Fitting a minibinder to a Streptomyces acetyltransferase

How does a small protein hold on to a surface that is partly oily and partly charged? Our target, a GNAT acetyltransferase domain-containing protein from Streptomyces, presents a helix where hydrocarbon and aromatic side chains lie close to arginines and glutamates. A partner has to cover the former without stranding the latter away from water. The structures here are models, so every effect on binding is a prediction, not a measurement.

The target sequence is: MSVGETDSRAGRFRTGTEVTRGHRRQGYASEATELVLTYMFAEQRSHKCEVEGYAFNDASLALYRKLGFTEEGRLRQHEFFAGTYYDVVLLGITVDEWWAGRARPLLR

Our starting binder, an 88-residue helical protein, is: SARALMARILAHIARAMGPGDHFSFQQLTAAVLGTFFFIEDSLAARGLTVDAPIPEETLAEFARLAVEMLRRGKDEDEIYEALRRRFG

Computed backbone of the complex, before any changes:
Amino acid sequence: MSVGETDSRAGRFRTGTEVTRGHRRQGYASEATELVLTYMFAEQRSHKCEVEGYAFNDASLALYRKLGFTEEGRLRQHEFFAGTYYDVVLLGITVDEWWAGRARPLLR
Amino acid sequence: SARALMARILAHIARAMGPGDHFSFQQLTAAVLGTFFFIEDSLAARGLTVDAPIPEETLAEFARLAVEMLRRGKDEDEIYEALRRRFG
């Protein structure tokens, strides 16, 4: 059984963000993140969102924690790049956790 | 505003999706951002900002191409470039 099969049946989804284009701004990424999460929980009725982040990426981890994500694990030396191994942190948020501090959109 | 435009883009992406489309959070975010940056760059080249009026039909055309690109496994940059090639 693969992780992808479990993700589709359980309504889980994952994200990875690649820095592209010199026009990209961190604020736009944050706005897009919240809009897409709202859509997925409200319209697609996803049960849970799972994200990954490098352990050294304090800003990304802090953003997800402020959005209400909970750390679920740490994959030690999970990724190899440029001669160095990096830890990856796993975070998740369920649909109930997402709405606990938010007003659910009434219109689509 | 930028948030308002992103919300319109996402709405059109959702409308362009069919019953067999099951895009991840990452894929939807890539389509929203790729499309948004294409629009922002196109407007900037004309001295305009994202507050400029953009017809809903124009956003729908962009969203249809973005969804087509998602079906082909394209990332944010590839979506941006597809839009640029076709509408730029």

Its first two helices make most of the contact. We compare each mutant with the parent sequence, meaning the best design up to that point.

We begin with Phe37 to His, Glu40 to Lys and Asp77 to Glu. Phe37 rests against target Arg24 and Tyr28, Glu40 hydrogen-bonds to that tyrosine, and Asp77 grazes target Arg21. The mutant ranks about level with the parent, which stays. Glu77 gains a salt bridge to Arg21 while Lys40 loses the hydrogen bond, so gains and losses may cancel.

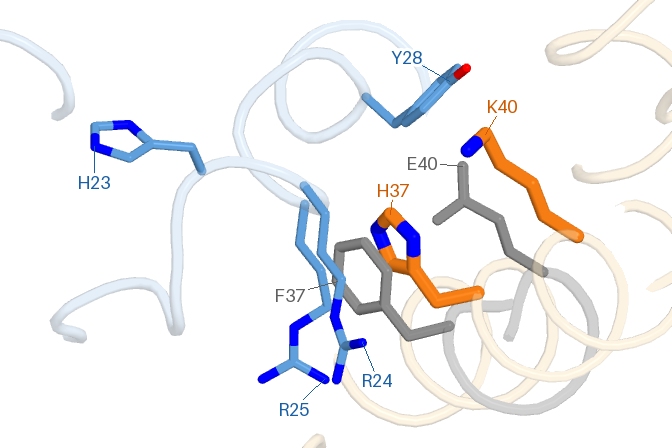
Phe37 to His and Glu40 to Lys near target Arg24, Arg25 and Tyr28, with old side chains gray, new ones orange and target residues blue. Here and below, any dashes link polar atoms that lie close in one sampled model; only those that persist from model to model count as bonds in the text.

Next come Phe25 to Lys and Asp77 to Leu. Phe25, on the second helix, lies across target Thr15, Thr33, Val36, Leu37 and Met40. The ranking hardly moves, and we keep the parent. The binder shifts, and Lys25 runs along target Leu37, Met40 and Cys49 to hydrogen-bond with Tyr64. Its hydrocarbon stem may partly replace the ring.

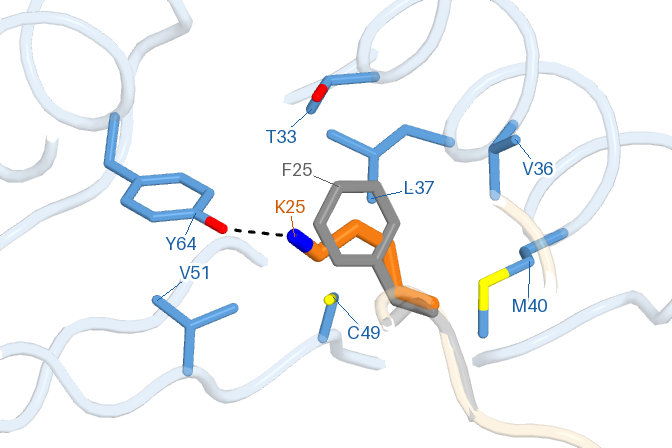
Phe25 to Lys near target Leu37, Met40, Cys49 and Tyr64, with the old binder overlaid on the new pose.

Now take Met6 to Tyr with Glu76 to Asp. Met6, on the first helix, meets target Tyr28, Glu31 and Ala32; Glu76 has no lasting contact. This pair is predicted to destabilize the complex. Both new residues make polar contacts, but the binder moves and its Arg3 loses a salt bridge to target Glu31. Perhaps the rigid ring fits less easily than methionine.

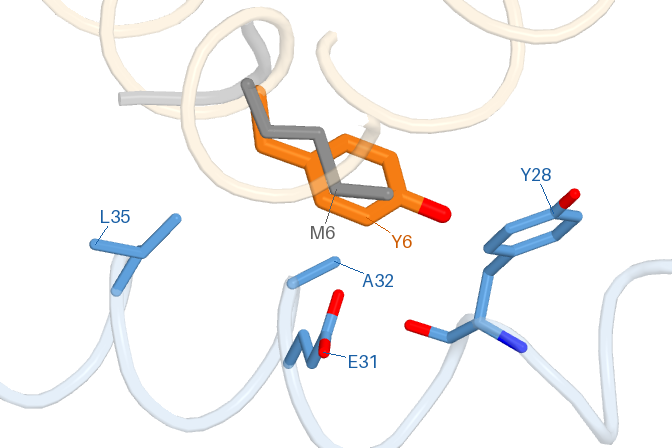
Met6 to Tyr beside target Tyr28, Glu31, Ala32 and Leu35.

Another mutant combines Arg3 to His, Met6 to Ile and Gln26 to Val. Arg3 touches target Leu35 as well as Glu31, and Gln26 touches target Thr15. Predicted stability is essentially unchanged, so none is kept. In a shifted pose, His3 hydrogen-bonds to Glu31 and Ile6 meets target Ala32 and Leu35, plausibly adequate replacements. Val26 makes no lasting contact.

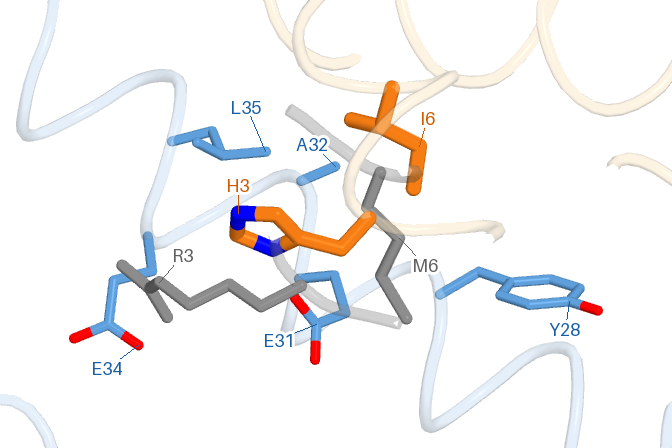
Met6 to Ile and Arg3 to His near target Glu31, Ala32 and Leu35.

Consider Phe36 to Leu, where the ring leans on target Tyr28, together with Asp77 to Asn at the rim near target Arg21. This ranks much like the parent, which we retain. Leu36 still reaches the tyrosine, suggesting that this contact need not be aromatic.

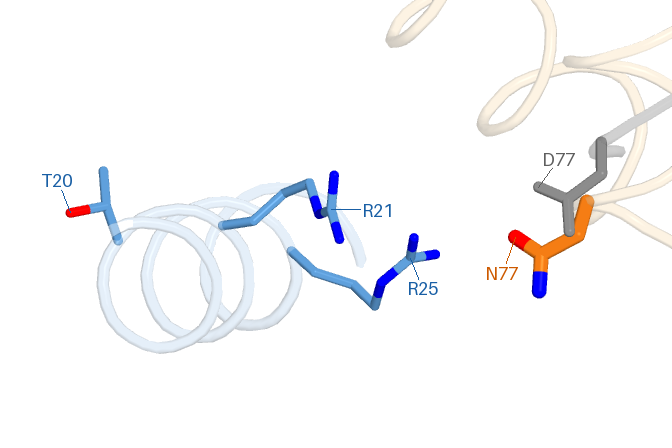
Asp77 to Asn near target Thr20, Arg21 and Arg25.

We turn to Ala11 to Glu and Phe25 to Val. Ala11 has no regular partner, while Phe25 covers the hydrophobic patch around target Val36 and Leu37. The mutant ranks far better and becomes the parent sequence. The binder settles into a new pose, with Val25 against target Val36, Leu37 and Met40 and reaching Cys49 and Val51 on a strand. Its neighbor Gln26 now touches Val51 and hydrogen-bonds to target Tyr64 and the backbone of Glu52. A compact side chain probably lets the helix seat where glutamine can make those bonds. Glu11 stays clear of the target, but we cannot separate the two contributions.

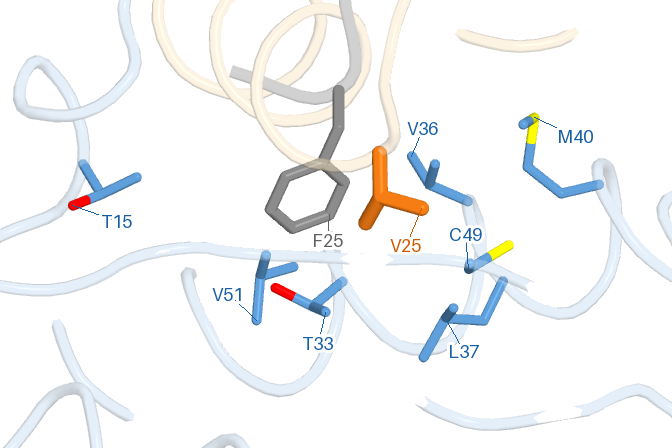
Phe25 to Val among target Val36, Leu37, Met40, Cys49 and Val51.

On this background we try Gln26 to His, Phe36 to Val and Lys74 to Leu. Gln26 holds those new hydrogen bonds, Phe36 touches target Tyr28, and Lys74 sits in a loop off the interface. The result ranks worse. Val36 still meets the tyrosine, but His26 loses hold of the target. Histidine likely cannot match the reach and geometry of glutamine's amide.

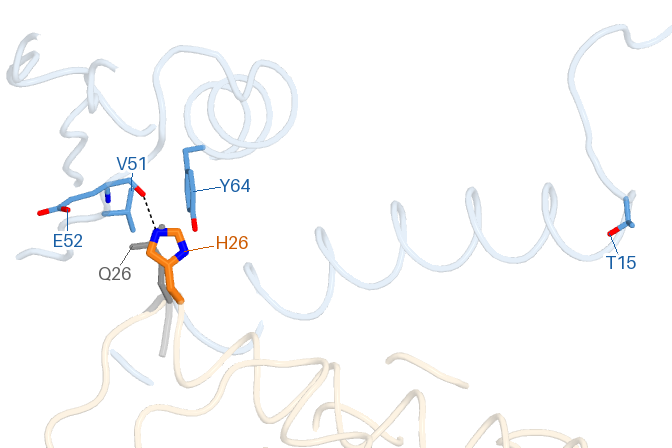
Gln26 to His near target Val51, Glu52 and Tyr64.

Then we have Glu40 to Gln and Asp75 to Gly. Glu40 hydrogen-bonds to target Tyr28, and Asp75 is a loop residue without a partner. No real change is predicted, and the parent stands. Gln40 hydrogen-bonds to target Arg24 and Tyr28, so a neutral polar group appears sufficient.

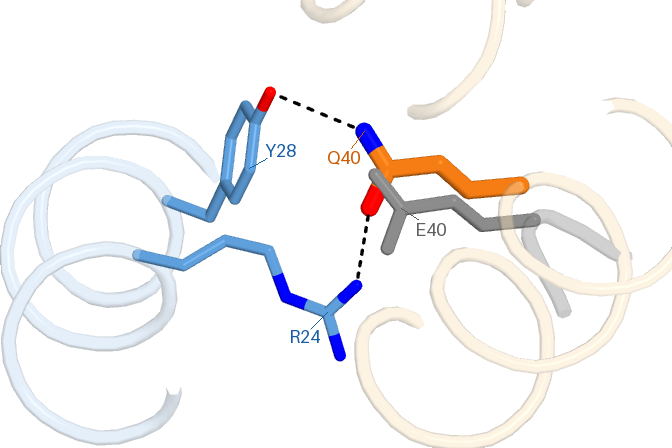
Glu40 to Gln beside target Arg24 and Tyr28.

The following mutant carries Ala2 to Ser, Thr58 to Asp and Met69 to Gln. Ala2 touches target Tyr28; the other two lie on the third helix, off the interface. Together they are predicted to stabilize the complex, and all three enter the parent sequence. Serine keeps the contact and adds a hydrogen bond to the tyrosine. That is a possible explanation, although the distant substitutions could also contribute.

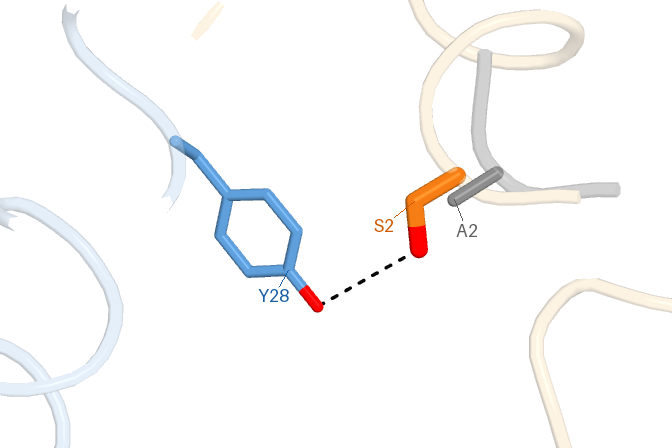
Ala2 to Ser beside target Tyr28.

What about Leu28 to Arg with Phe37 to Tyr? Binder Leu28 lies against target Val36 and Tyr39, and Phe37 now nestles among target Arg21, Arg24, Arg25 and Tyr28. This mutant ranks worse. The pose shifts, Arg28 lacks the Tyr39 contact, and Tyr37 loses Arg21 and Arg24. Salt bridges from binder Asp41 to Arg24 and Glu76 to Arg25 also disappear. Charge on a hydrophobic patch could be responsible, as could the added hydroxyl.

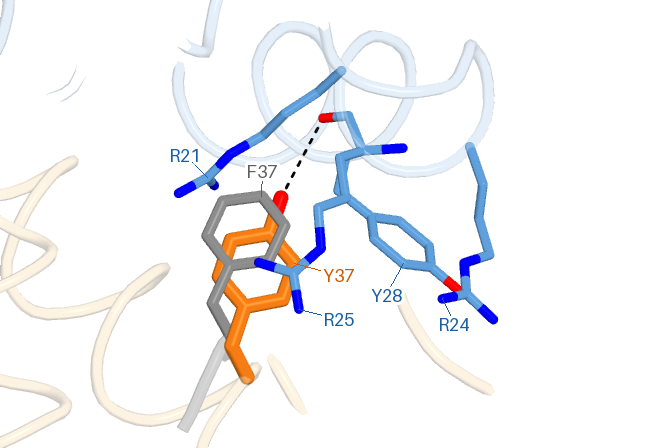
Phe37 to Tyr among target Arg21, Arg24, Arg25 and Tyr28.

Along the second helix, we make Thr29 to Gly, Leu33 to Phe and Phe36 to Leu. Thr29 touches target Ala32, Leu33 fits against target Arg25, Tyr28, Ala29 and Ala32, and Phe36 flanks Tyr28. The models predict a destabilized complex. Gly29 gives up Ala32, and Phe33 loses Ala29. Since Leu36 was tolerated earlier, suspicion falls on glycine, which loosens helices, and on the ring's fit against the alanines.

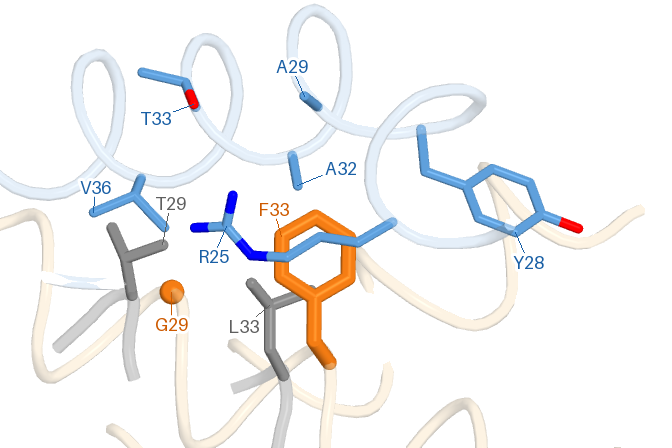
Leu33 to Phe and Thr29 to Gly near target Tyr28, Ala29, Ala32 and Val36.

Now we enlarge two residues, Ala7 to Leu and Phe36 to Trp, which touch target Leu35 and Tyr28 respectively. The ranking holds steady, and so does the parent. Leu7 only brushes Leu35 and Trp36 finds no new partner, so the extra bulk seems to go unused.

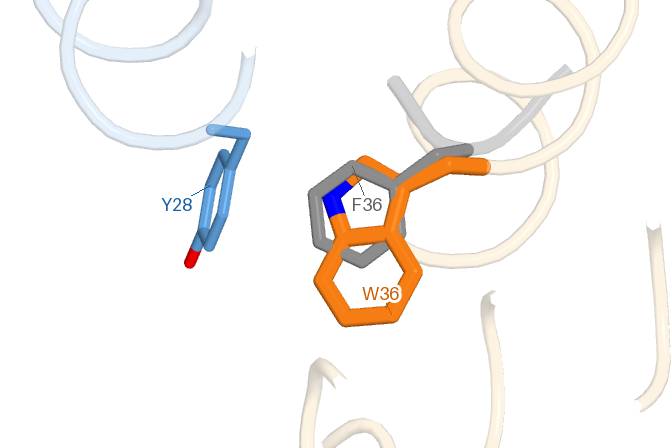
Phe36 to Trp beside target Tyr28.

Next are Arg3 to Asn, Met17 to Ile and Leu33 to Asp. Arg3 now pairs with target Glu34 and touches Leu35, Met17 skims target Tyr39, and Leu33 covers target Ala29 and Ala32. The combination is predicted to destabilize the complex. Ile17 remains peripheral, while Asn3 and Asp33 retain only glancing contacts. The likeliest cost is a short, charged side chain on a nonpolar surface that leucine covered.

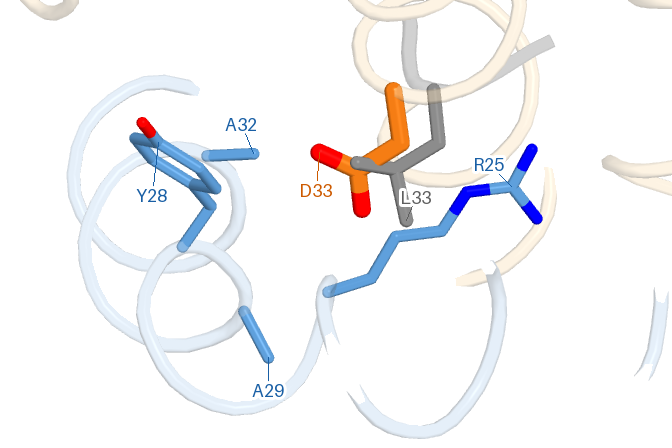
Leu33 to Asp near target Arg25, Tyr28, Ala29 and Ala32.

We also examine Gln26 to Ser with Glu40 to Lys. Gln26 bonds to target Glu52 and Tyr64, and in this parent Glu40 forms a salt bridge with target Arg24. This mutant ranks worse. Serine seems too short to keep the hydrogen bonds, and Lys40 brings positive charge near Arg24, which also loses its bridge to binder Asp41. Lys40 was tolerated in the starting design, where there was no Glu40 salt bridge to lose, so either substitution may matter here.

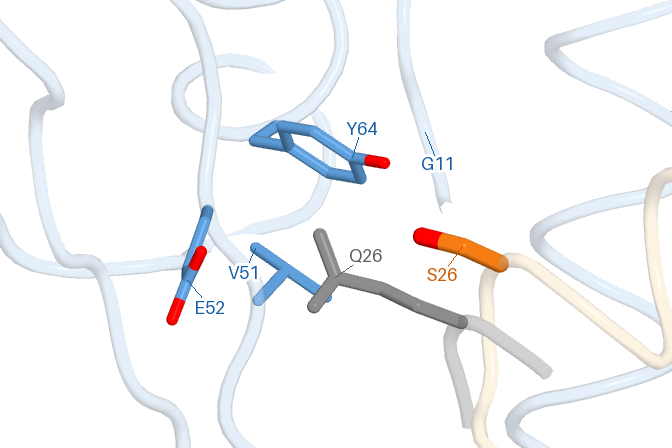
Gln26 to Ser near target Val51, Glu52 and Tyr64.

Take Arg3 to Pro, Glu76 to Ala and Asp77 to Tyr. The old residues form salt bridges with target Glu34, Arg25 and Arg21, respectively. The mutant ranks about the same and is not adopted. All those bridges vanish as the pose shifts, while Tyr77 finds target Arg14. Such peripheral charge pairs may be worth little because water competes for them.

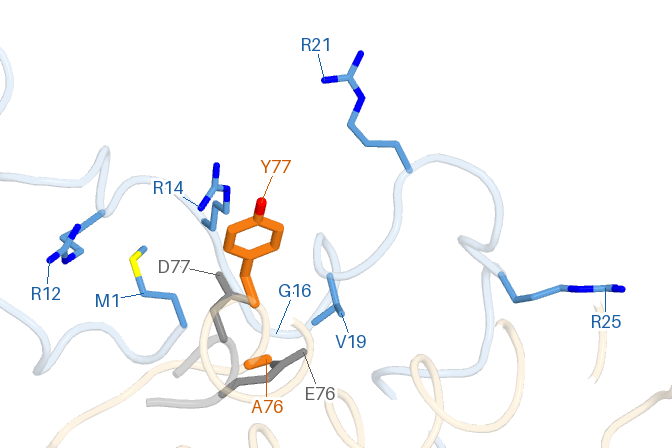
Asp77 to Tyr and Glu76 to Ala near target Arg14, Arg21 and Arg25.

With Arg3 to Lys and Glu40 to Asp, we preserve the charges that pair with target Glu34 and Arg24. Predicted stability stays level, leaving the parent in place. Asp40 keeps its bridge, and Lys3 keeps only the contact with target Leu35. The Ser2 hydrogen bond disappears, as it did in other neutral mutants, so that bond alone seems a weak explanation for the earlier gain.

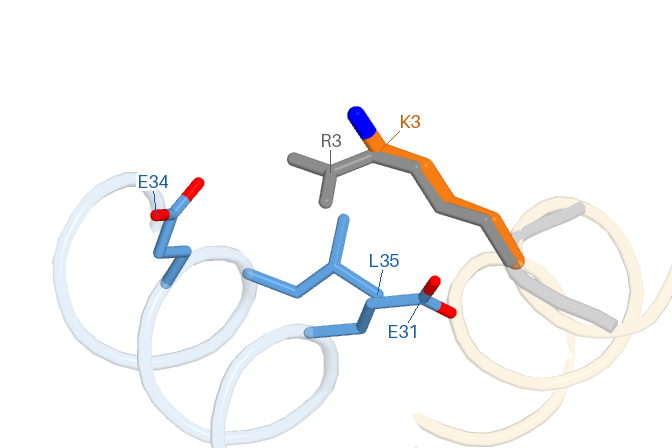
Arg3 to Lys near target Glu31, Glu34 and Leu35.

Our best design therefore carries Ala2 to Ser, Ala11 to Glu, Phe25 to Val, Thr58 to Asp and Met69 to Gln. It ranks far better than the start, and its interface is predicted with confidence.

Its sequence is: SSRALMARILEHIARAMGPGDHFSVQQLTAAVLGTFFFIEDSLAARGLTVDAPIPEEDLAEFARLAVEQLRRGKDEDEIYEALRRRFG

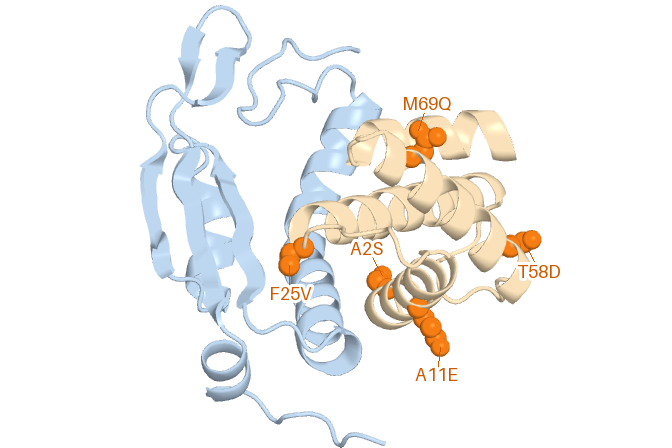
The final complex, with the target pale blue, the binder pale orange and side chains that differ from the start as orange spheres.

So what does this target want? The predictions favor nonpolar coverage of its helix: binder Met6 and Leu33 around target Tyr28 and Ala32, and binder Leu10 and Leu28 against target Val36 and Tyr39. They favor a compact hydrophobic residue at binder position 25, beside a glutamine at 26 that can reach target Tyr64 and the Glu52 backbone. Near the target's arginines, they support phenylalanine at binder position 37 and an acidic or neutral polar residue at 40. Binder positions 3, 36 and 77 appear more forgiving.

The substitutions to avoid, remembering that each came with others, are tyrosine at binder position 6 or 37, charge at 28 or 33, glycine at 29, a ring at 33 and, once the glutamine is engaged, replacement of Gln26 or a positive charge at 40. In these models, a good fit seems to count for more than added bulk or salt bridges at the rim.